Engineer: The starting design is a nanobody against NAD(P)H-dependent oxidoreductase subunit E from Eubacteriales, possibly a single domain of it. How does it sit?

Target: MKRLQVQVCACNKCIMMGAMEIMENIESLKKLKVQLRLQTQIDLIMDKKICGDLSDDAAPVVIINDEVIEQATPEIVMEKIVKLTQRK

Starting nanobody: QVQLQESGGGLVQAGGSLRVSCAASGRTSSILVTAWFRQAPGKEREFLAAMLSSGITRYGDSVRGRFTISRDYAKNSVDLQLDGLRPEDTAVYYCAALVRGGNIREPESYAYWGQGTQVTVSS

Analyst: Every structure and outcome here is a computed prediction, unverified by measurement. Numbering is sequential along each chain, with no antibody scheme. In CDR3, Gly102 and Ile104 form backbone hydrogen bonds with target Val68 and Asp66. That aspartate also makes salt bridges with the binder's Arg105 and, from CDR2, Arg58. CDR1 and CDR2 meet the target loop running from Lys49 to Ser55.

Engineer: Does S29I+I104D make this a better or a worse binder?

Analyst: A far worse one, by prediction, with no reliable placement. Ser29 bonded to target Ser55 through its backbone, while Ile104 lay against target Asp66 and Val68. Putting an acid beside Asp66 plausibly causes repulsion, though either mutation could be responsible.

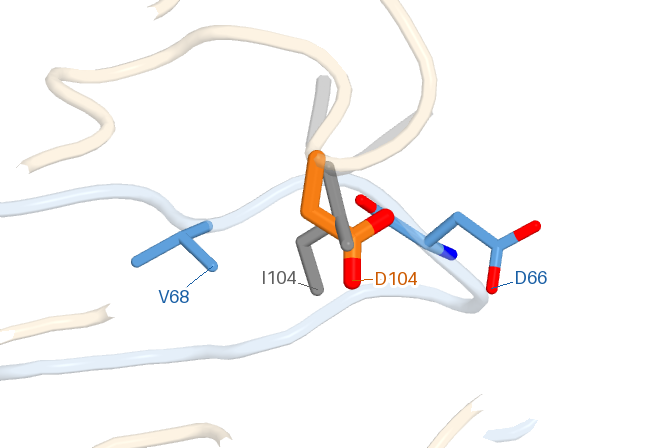
I104D beside target Asp66 and Val68, with the old side chain gray, the new one orange and target residues blue. The close-ups each come from a single predicted structure, whose polar contacts are dashed; some don't hold up in repeat predictions, and the text doesn't count them.

Engineer: What's the likely effect of R100Q+N103D?

Analyst: Likely a loss in binding, and the pose becomes uncertain. Arg100 only grazed target Glu70, and Asn103 target Asp66 and Glu67. Both mutations make CDR3 more negative, which may suit that acidic stretch poorly.

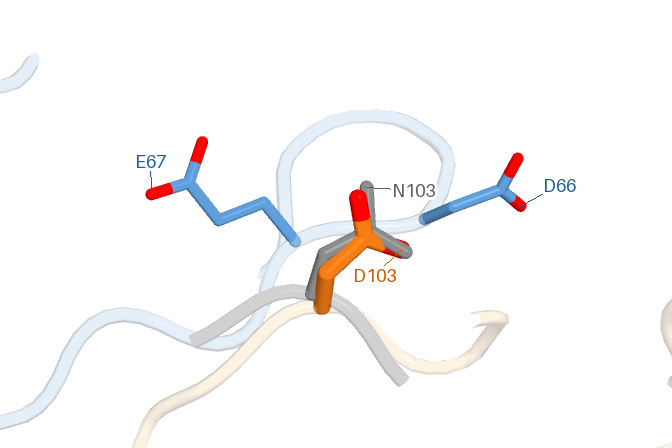
N103D with target Asp66 and Glu67.

Engineer: After L32Y+S54P, how well does it bind?

Analyst: Probably better than before, so this becomes the incumbent. In CDR1, Leu32 touched only target Leu54. Tyr32 also reaches target Cys51, Val61, Val68 and Glu70, hydrogen-bonding to the last. Pro54 gives up the serine's contacts with target Lys49 and Ile50, while Ser29 gains target Asp53 and Leu98 gains target Val68. A ring covering nonpolar surface looks the likelier benefit, but it isn't tested alone.

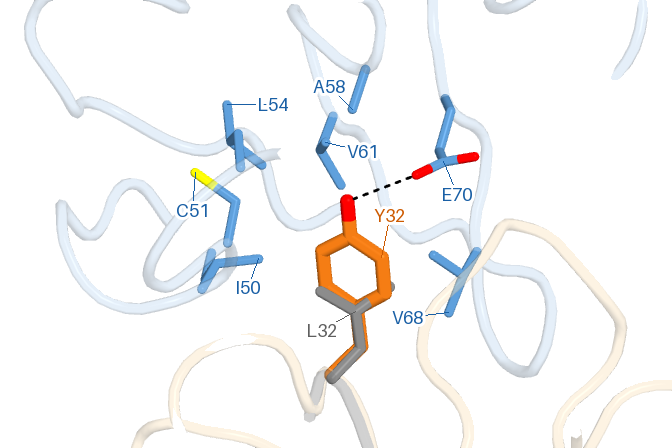
L32Y among target Cys51, Leu54, Val61, Val68 and Glu70.

Engineer: What's the effect of V33M+R105E on binding?

Analyst: Negative, strongly so in the prediction, which finds no dependable pose. Val33 only brushed target Val68, but Arg105 had a salt bridge to target Asp66. Reversing that charge probably replaces attraction with repulsion.

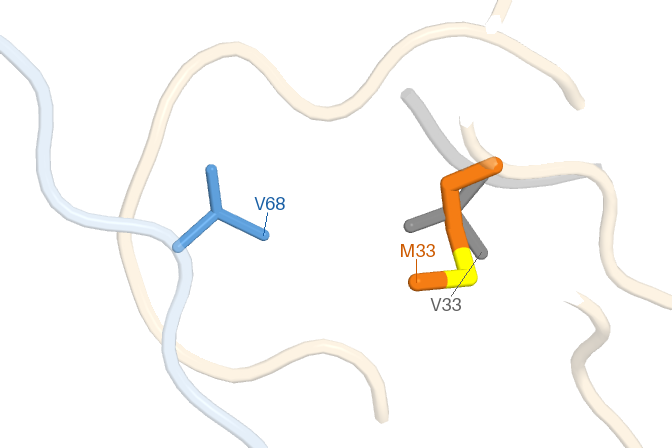
V33M near target Val68.

Engineer: Is the binder better or worse with G101D+R105K?

Analyst: Predicted to be worse. Lys105 keeps the salt bridge to target Asp66. Gly101 bonded to target Glu70 through its own backbone; Asp101 touches target Ile69 and bonds to the Glu70 backbone, but brings like charges together. Tyr32 and Pro54 gain loop contacts, while Ser29 loses target Asp53. Repulsion and that loss may outweigh the gains.

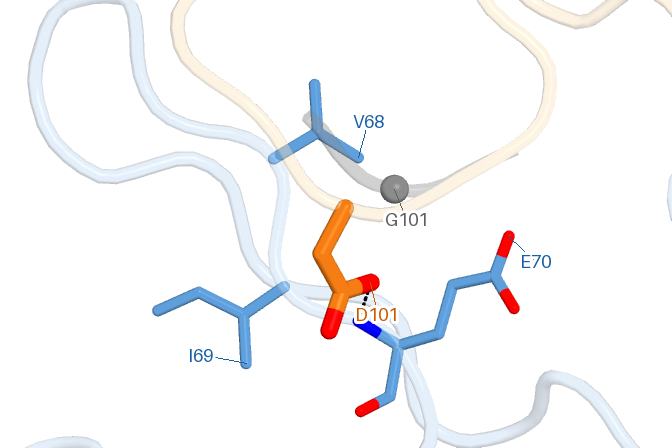
G101D with target Val68, Ile69 and Glu70.

Engineer: What should we expect from P54S+R100K?

Analyst: Likely a gain in binding, and both mutations carry forward. Pro54 had no consistent contact, and the restored serine only skims target Gln7, Asp47, Lys49 and Ile50. Lys100, like the arginine, grazes target Val68 and Glu70. Ser53 gains a hydrogen bond to the target Ile50 backbone, while Leu52 eases off target Ile63. Removing proline may let CDR2 settle, though these small shifts explain little.

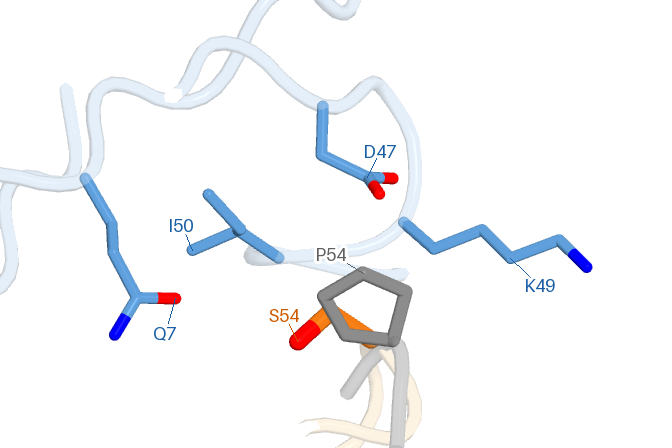
P54S near target Gln7, Asp47, Lys49 and Ile50.

Engineer: How well does it bind after R58S+K100G?

Analyst: Probably much less well, with no trustworthy placement. Arg58 hydrogen-bonded to target Gln5 and the Asn65 backbone, besides its salt bridge to Asp66. Serine lacks both the reach and the charge. Lys100 made little contact, but glycine there could loosen CDR3.

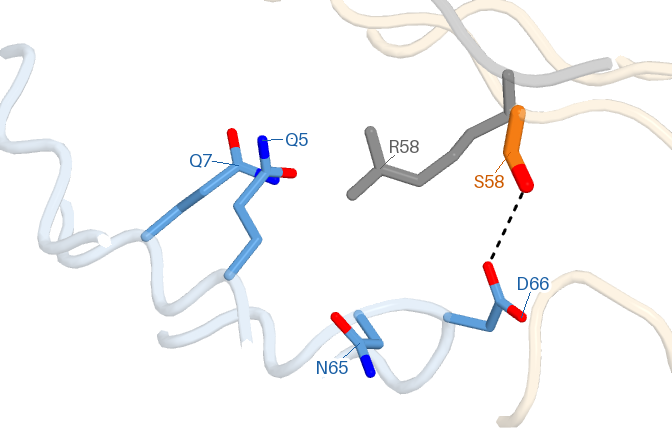
R58S with target Gln5, Asn65 and Asp66.

Engineer: What does G102R+N103R do to binding?

Analyst: The prediction is negative, heavily so, and the pose is unresolved. Gly102 paired its backbone with target Val68, and Asn103 rested against target Asp66. Positive charge might seem welcome here, but bulky side chains may disrupt the close backbone approach.

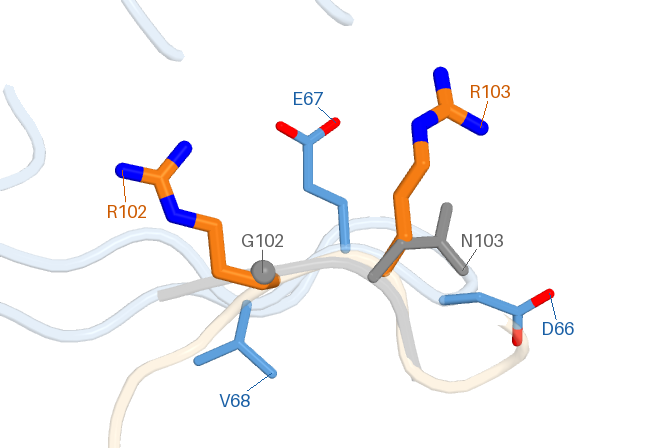
G102R+N103R beside target Asp66, Glu67 and Val68.

Engineer: Would V99L+N103D give a better or a worse binder?

Analyst: A much worse one is predicted, lacking a credible pose. Val99 scarcely met target Glu70, while Asn103 lay against target Asp66. N103D has now fared poorly with different partners, which suggests an acid is unwelcome there.

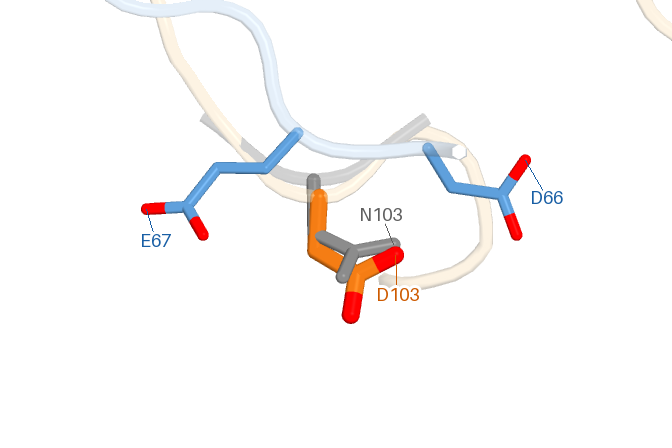
N103D next to target Asp66 and Glu67.

Engineer: What's the likely effect of Y32L+G102V?

Analyst: Likely a large loss, with no settled placement. Leucine removes Tyr32's broad ring and the hydroxyl that bonded to target Glu70. Branched valine may also disturb Gly102's backbone pairing with target Val68. The starting design held a pose with Leu32, so valine is suspect too.

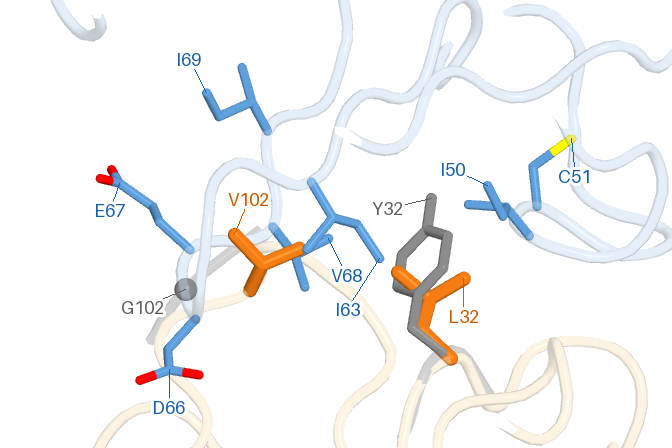
Y32L+G102V with target Cys51, Ile63, Asp66 and Val68.

Engineer: After S29Y+K100F, how does it bind?

Analyst: Probably far less well, and its position is doubtful. Ser29 sat against target Asp53, where a ring may not fit. Phenylalanine also removes Lys100's positive charge near target Glu70. The contacts can't apportion the loss.

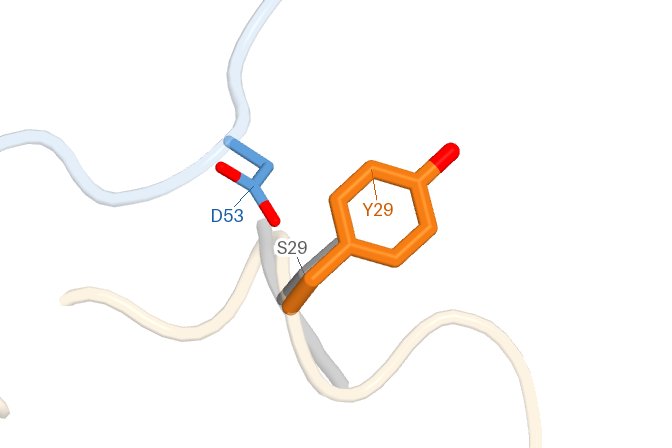
S29Y beside target Asp53.

Engineer: And the effect of S54Y+N103K?

Analyst: Negative, as modelled. Tyr54 trades serine's light contacts around target Lys49 for target Ile45, and Lys103 touches target Glu67 where asparagine touched Asp66. Ser53 gains contact with target Ile50. These exchanges don't clearly explain the decline.

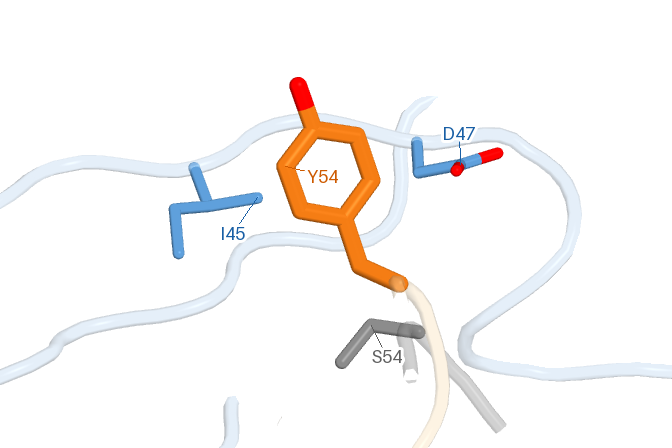
S54Y with target Ile45 and Asp47.

Engineer: Does S53R+G101R make it a better or a worse binder?

Analyst: A better binder, by prediction, and the new incumbent. Ser53 hydrogen-bonded to the backbone of target Lys49 and Ile50; Arg53 instead lies along the loop from Lys49 through Gly52. Arg101 keeps glycine's backbone bond to target Glu70 and adds packing against it. Broader coverage and positive charge near an acid may both help, though neither arginine shows a salt bridge.

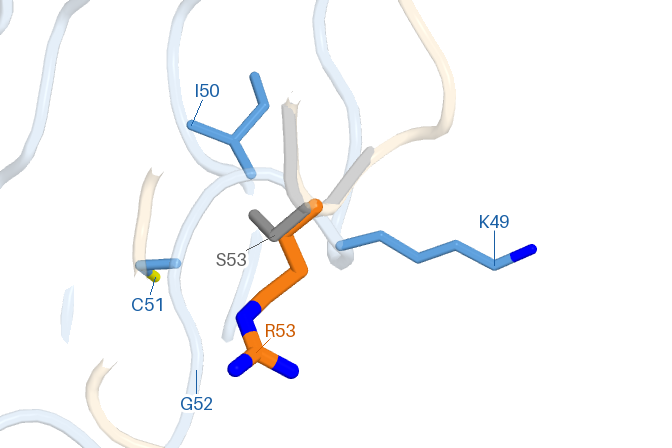
S53R along target Lys49, Ile50, Cys51 and Gly52.

Engineer: What is N103A+R105N likely to do?

Analyst: It likely costs a great deal of binding, and no firm pose emerges. Asn103 and Arg105 both touched target Asp66. Alanine offers less surface, and neutral asparagine cannot replace the salt bridge, so the hold on that aspartate presumably weakens.

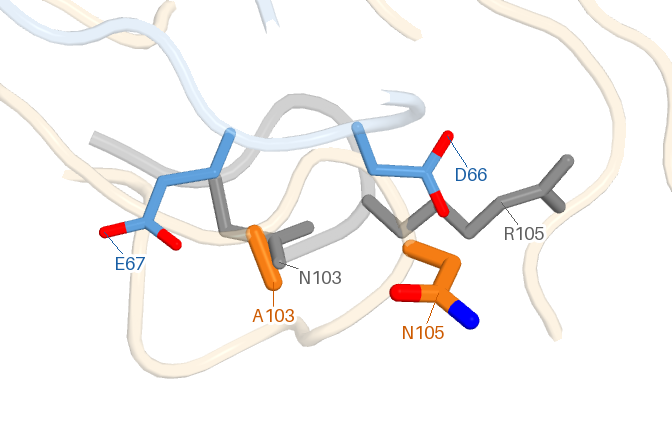
N103A+R105N with target Asp66 and Glu67.

Engineer: How well does it bind with Y32I+R53H?

Analyst: Probably far less well than before. Ile32 keeps target Leu54 and Val68 but loses Cys51, Val61 and Glu70, hydrogen bond included. His53 keeps target Lys49 and Gly52 but loses Ile50 and Cys51. Ile56 also leaves target Gln7, and Arg101 loses its backbone bond to target Glu70. Both replacements seem too short to cover the same surface.

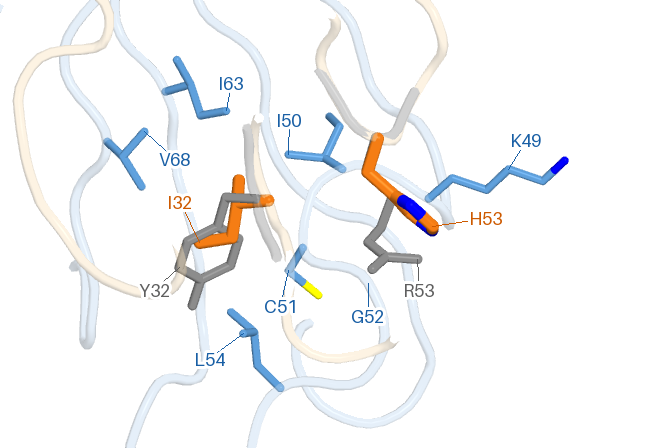
Y32I+R53H with target Lys49, Ile50, Cys51, Gly52, Leu54 and Val68.

Engineer: What's the effect of I56Y+G102Y?

Analyst: Negative, with a large predicted drop and no convincing placement. Ile56 in CDR2 rested against target Gln7, and Gly102 bonded to the target Val68 backbone. Either ring could crowd the interface, but every substitution at 102 so far accompanies a lost pose.

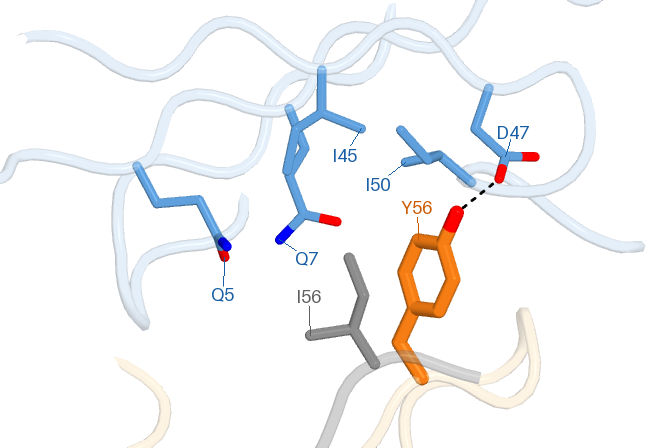
I56Y near target Gln5, Gln7, Ile45, Asp47 and Ile50.

Engineer: Better or worse with S29N+L52W?

Analyst: Far worse, the prediction says. Asn29 keeps the backbone pairing and contact with target Asp53 but loses serine's additional hydrogen bond. Leu52 only skimmed target Gln7 and Ile63, whereas Trp52 presses against Ile63, Asp66 and Val68. Although Arg53 gains a bond to the target Lys49 backbone, Tyr32 loses target Cys51, Arg58 its bond to target Asn65, and Leu98 target Val68. Tryptophan may be wedging established contacts apart.

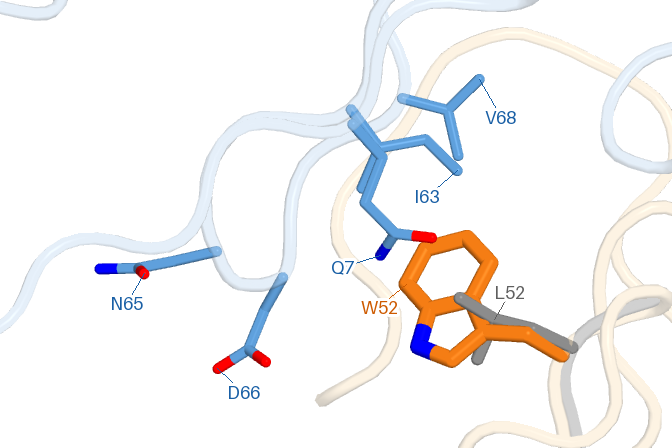
L52W among target Gln7, Ile63, Asn65, Asp66 and Val68.

Engineer: What's the likely effect of S29E+R53K?

Analyst: Likely a steep loss, with the pose left uncertain. Glutamate puts a negative charge where Ser29 bonded to target Asp53, which probably repels. Lysine keeps Arg53's charge but lacks its flat guanidinium group, so it may cover the target's Lys49 to Gly52 loop less well.

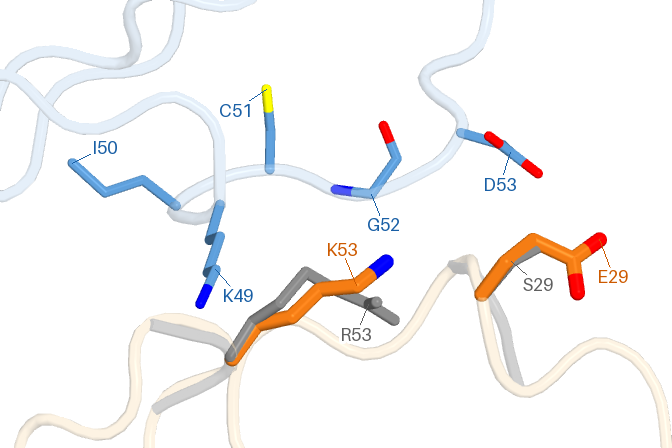
S29E+R53K with target Lys49 through Asp53.

Engineer: After S54N+G102Y, how well does it bind?

Analyst: Probably much less well, without a reliable pose. Ser54 touched target Lys49, and Gly102 paired with target Val68. G102Y has now accompanied a large loss with different partners, pointing to the ring, though asparagine's share is unknown.

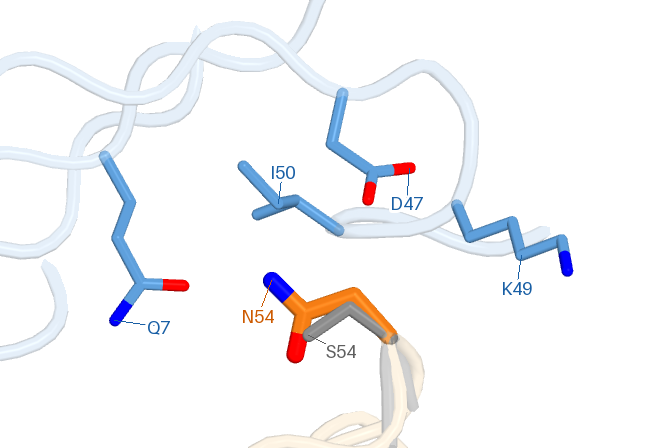
S54N near target Gln7, Asp47, Lys49 and Ile50.

Engineer: Which design comes out best overall?

Analyst: The one carrying L32Y+S53R+R100K+G101R, with position 54 back to serine. It is predicted to bind far better than the start, with a confidently modelled interface.

Final nanobody: QVQLQESGGGLVQAGGSLRVSCAASGRTSSIYVTAWFRQAPGKEREFLAAMLRSGITRYGDSVRGRFTISRDYAKNSVDLQLDGLRPEDTAVYYCAALVKRGNIREPESYAYWGQGTQVTVSS

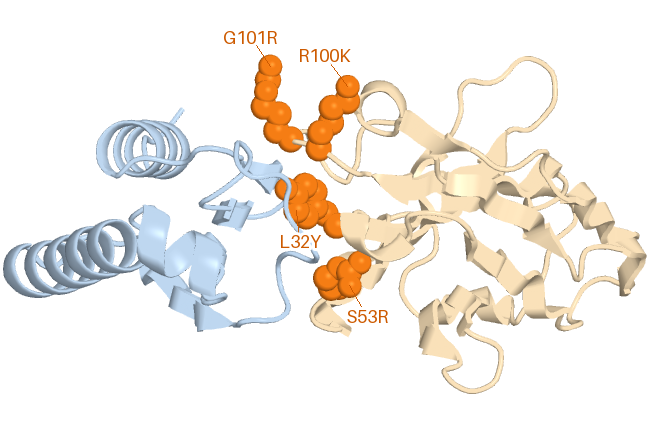
The final complex, with the target pale blue, the binder pale orange and side chains that differ from the start as orange spheres.

Engineer: So what does this target want from a binder?

Analyst: The predictions favor backbone pairing from Gly102 and Ile104 to target Val68 and Asp66, with glycine kept at 102 and a nonpolar side chain at 104. Around target Asp66, they favor Arg58 and Arg105 for salt bridges and neutral Asn103 alongside. Tyr32 spans the nonpolar patch at target Leu54, Val61 and Val68 while bonding to Glu70, which Arg101 also meets. Along the target loop, they favor a long Arg53 and small serines at 29 and 54.

They disfavor acids facing target Asp53, Asp66 or Glu70, shorter side chains at 32 or 58, and added bulk at 29, 52 or 102. Because mutations come in pairs, these preferences remain inferences, best supported where different variants agree.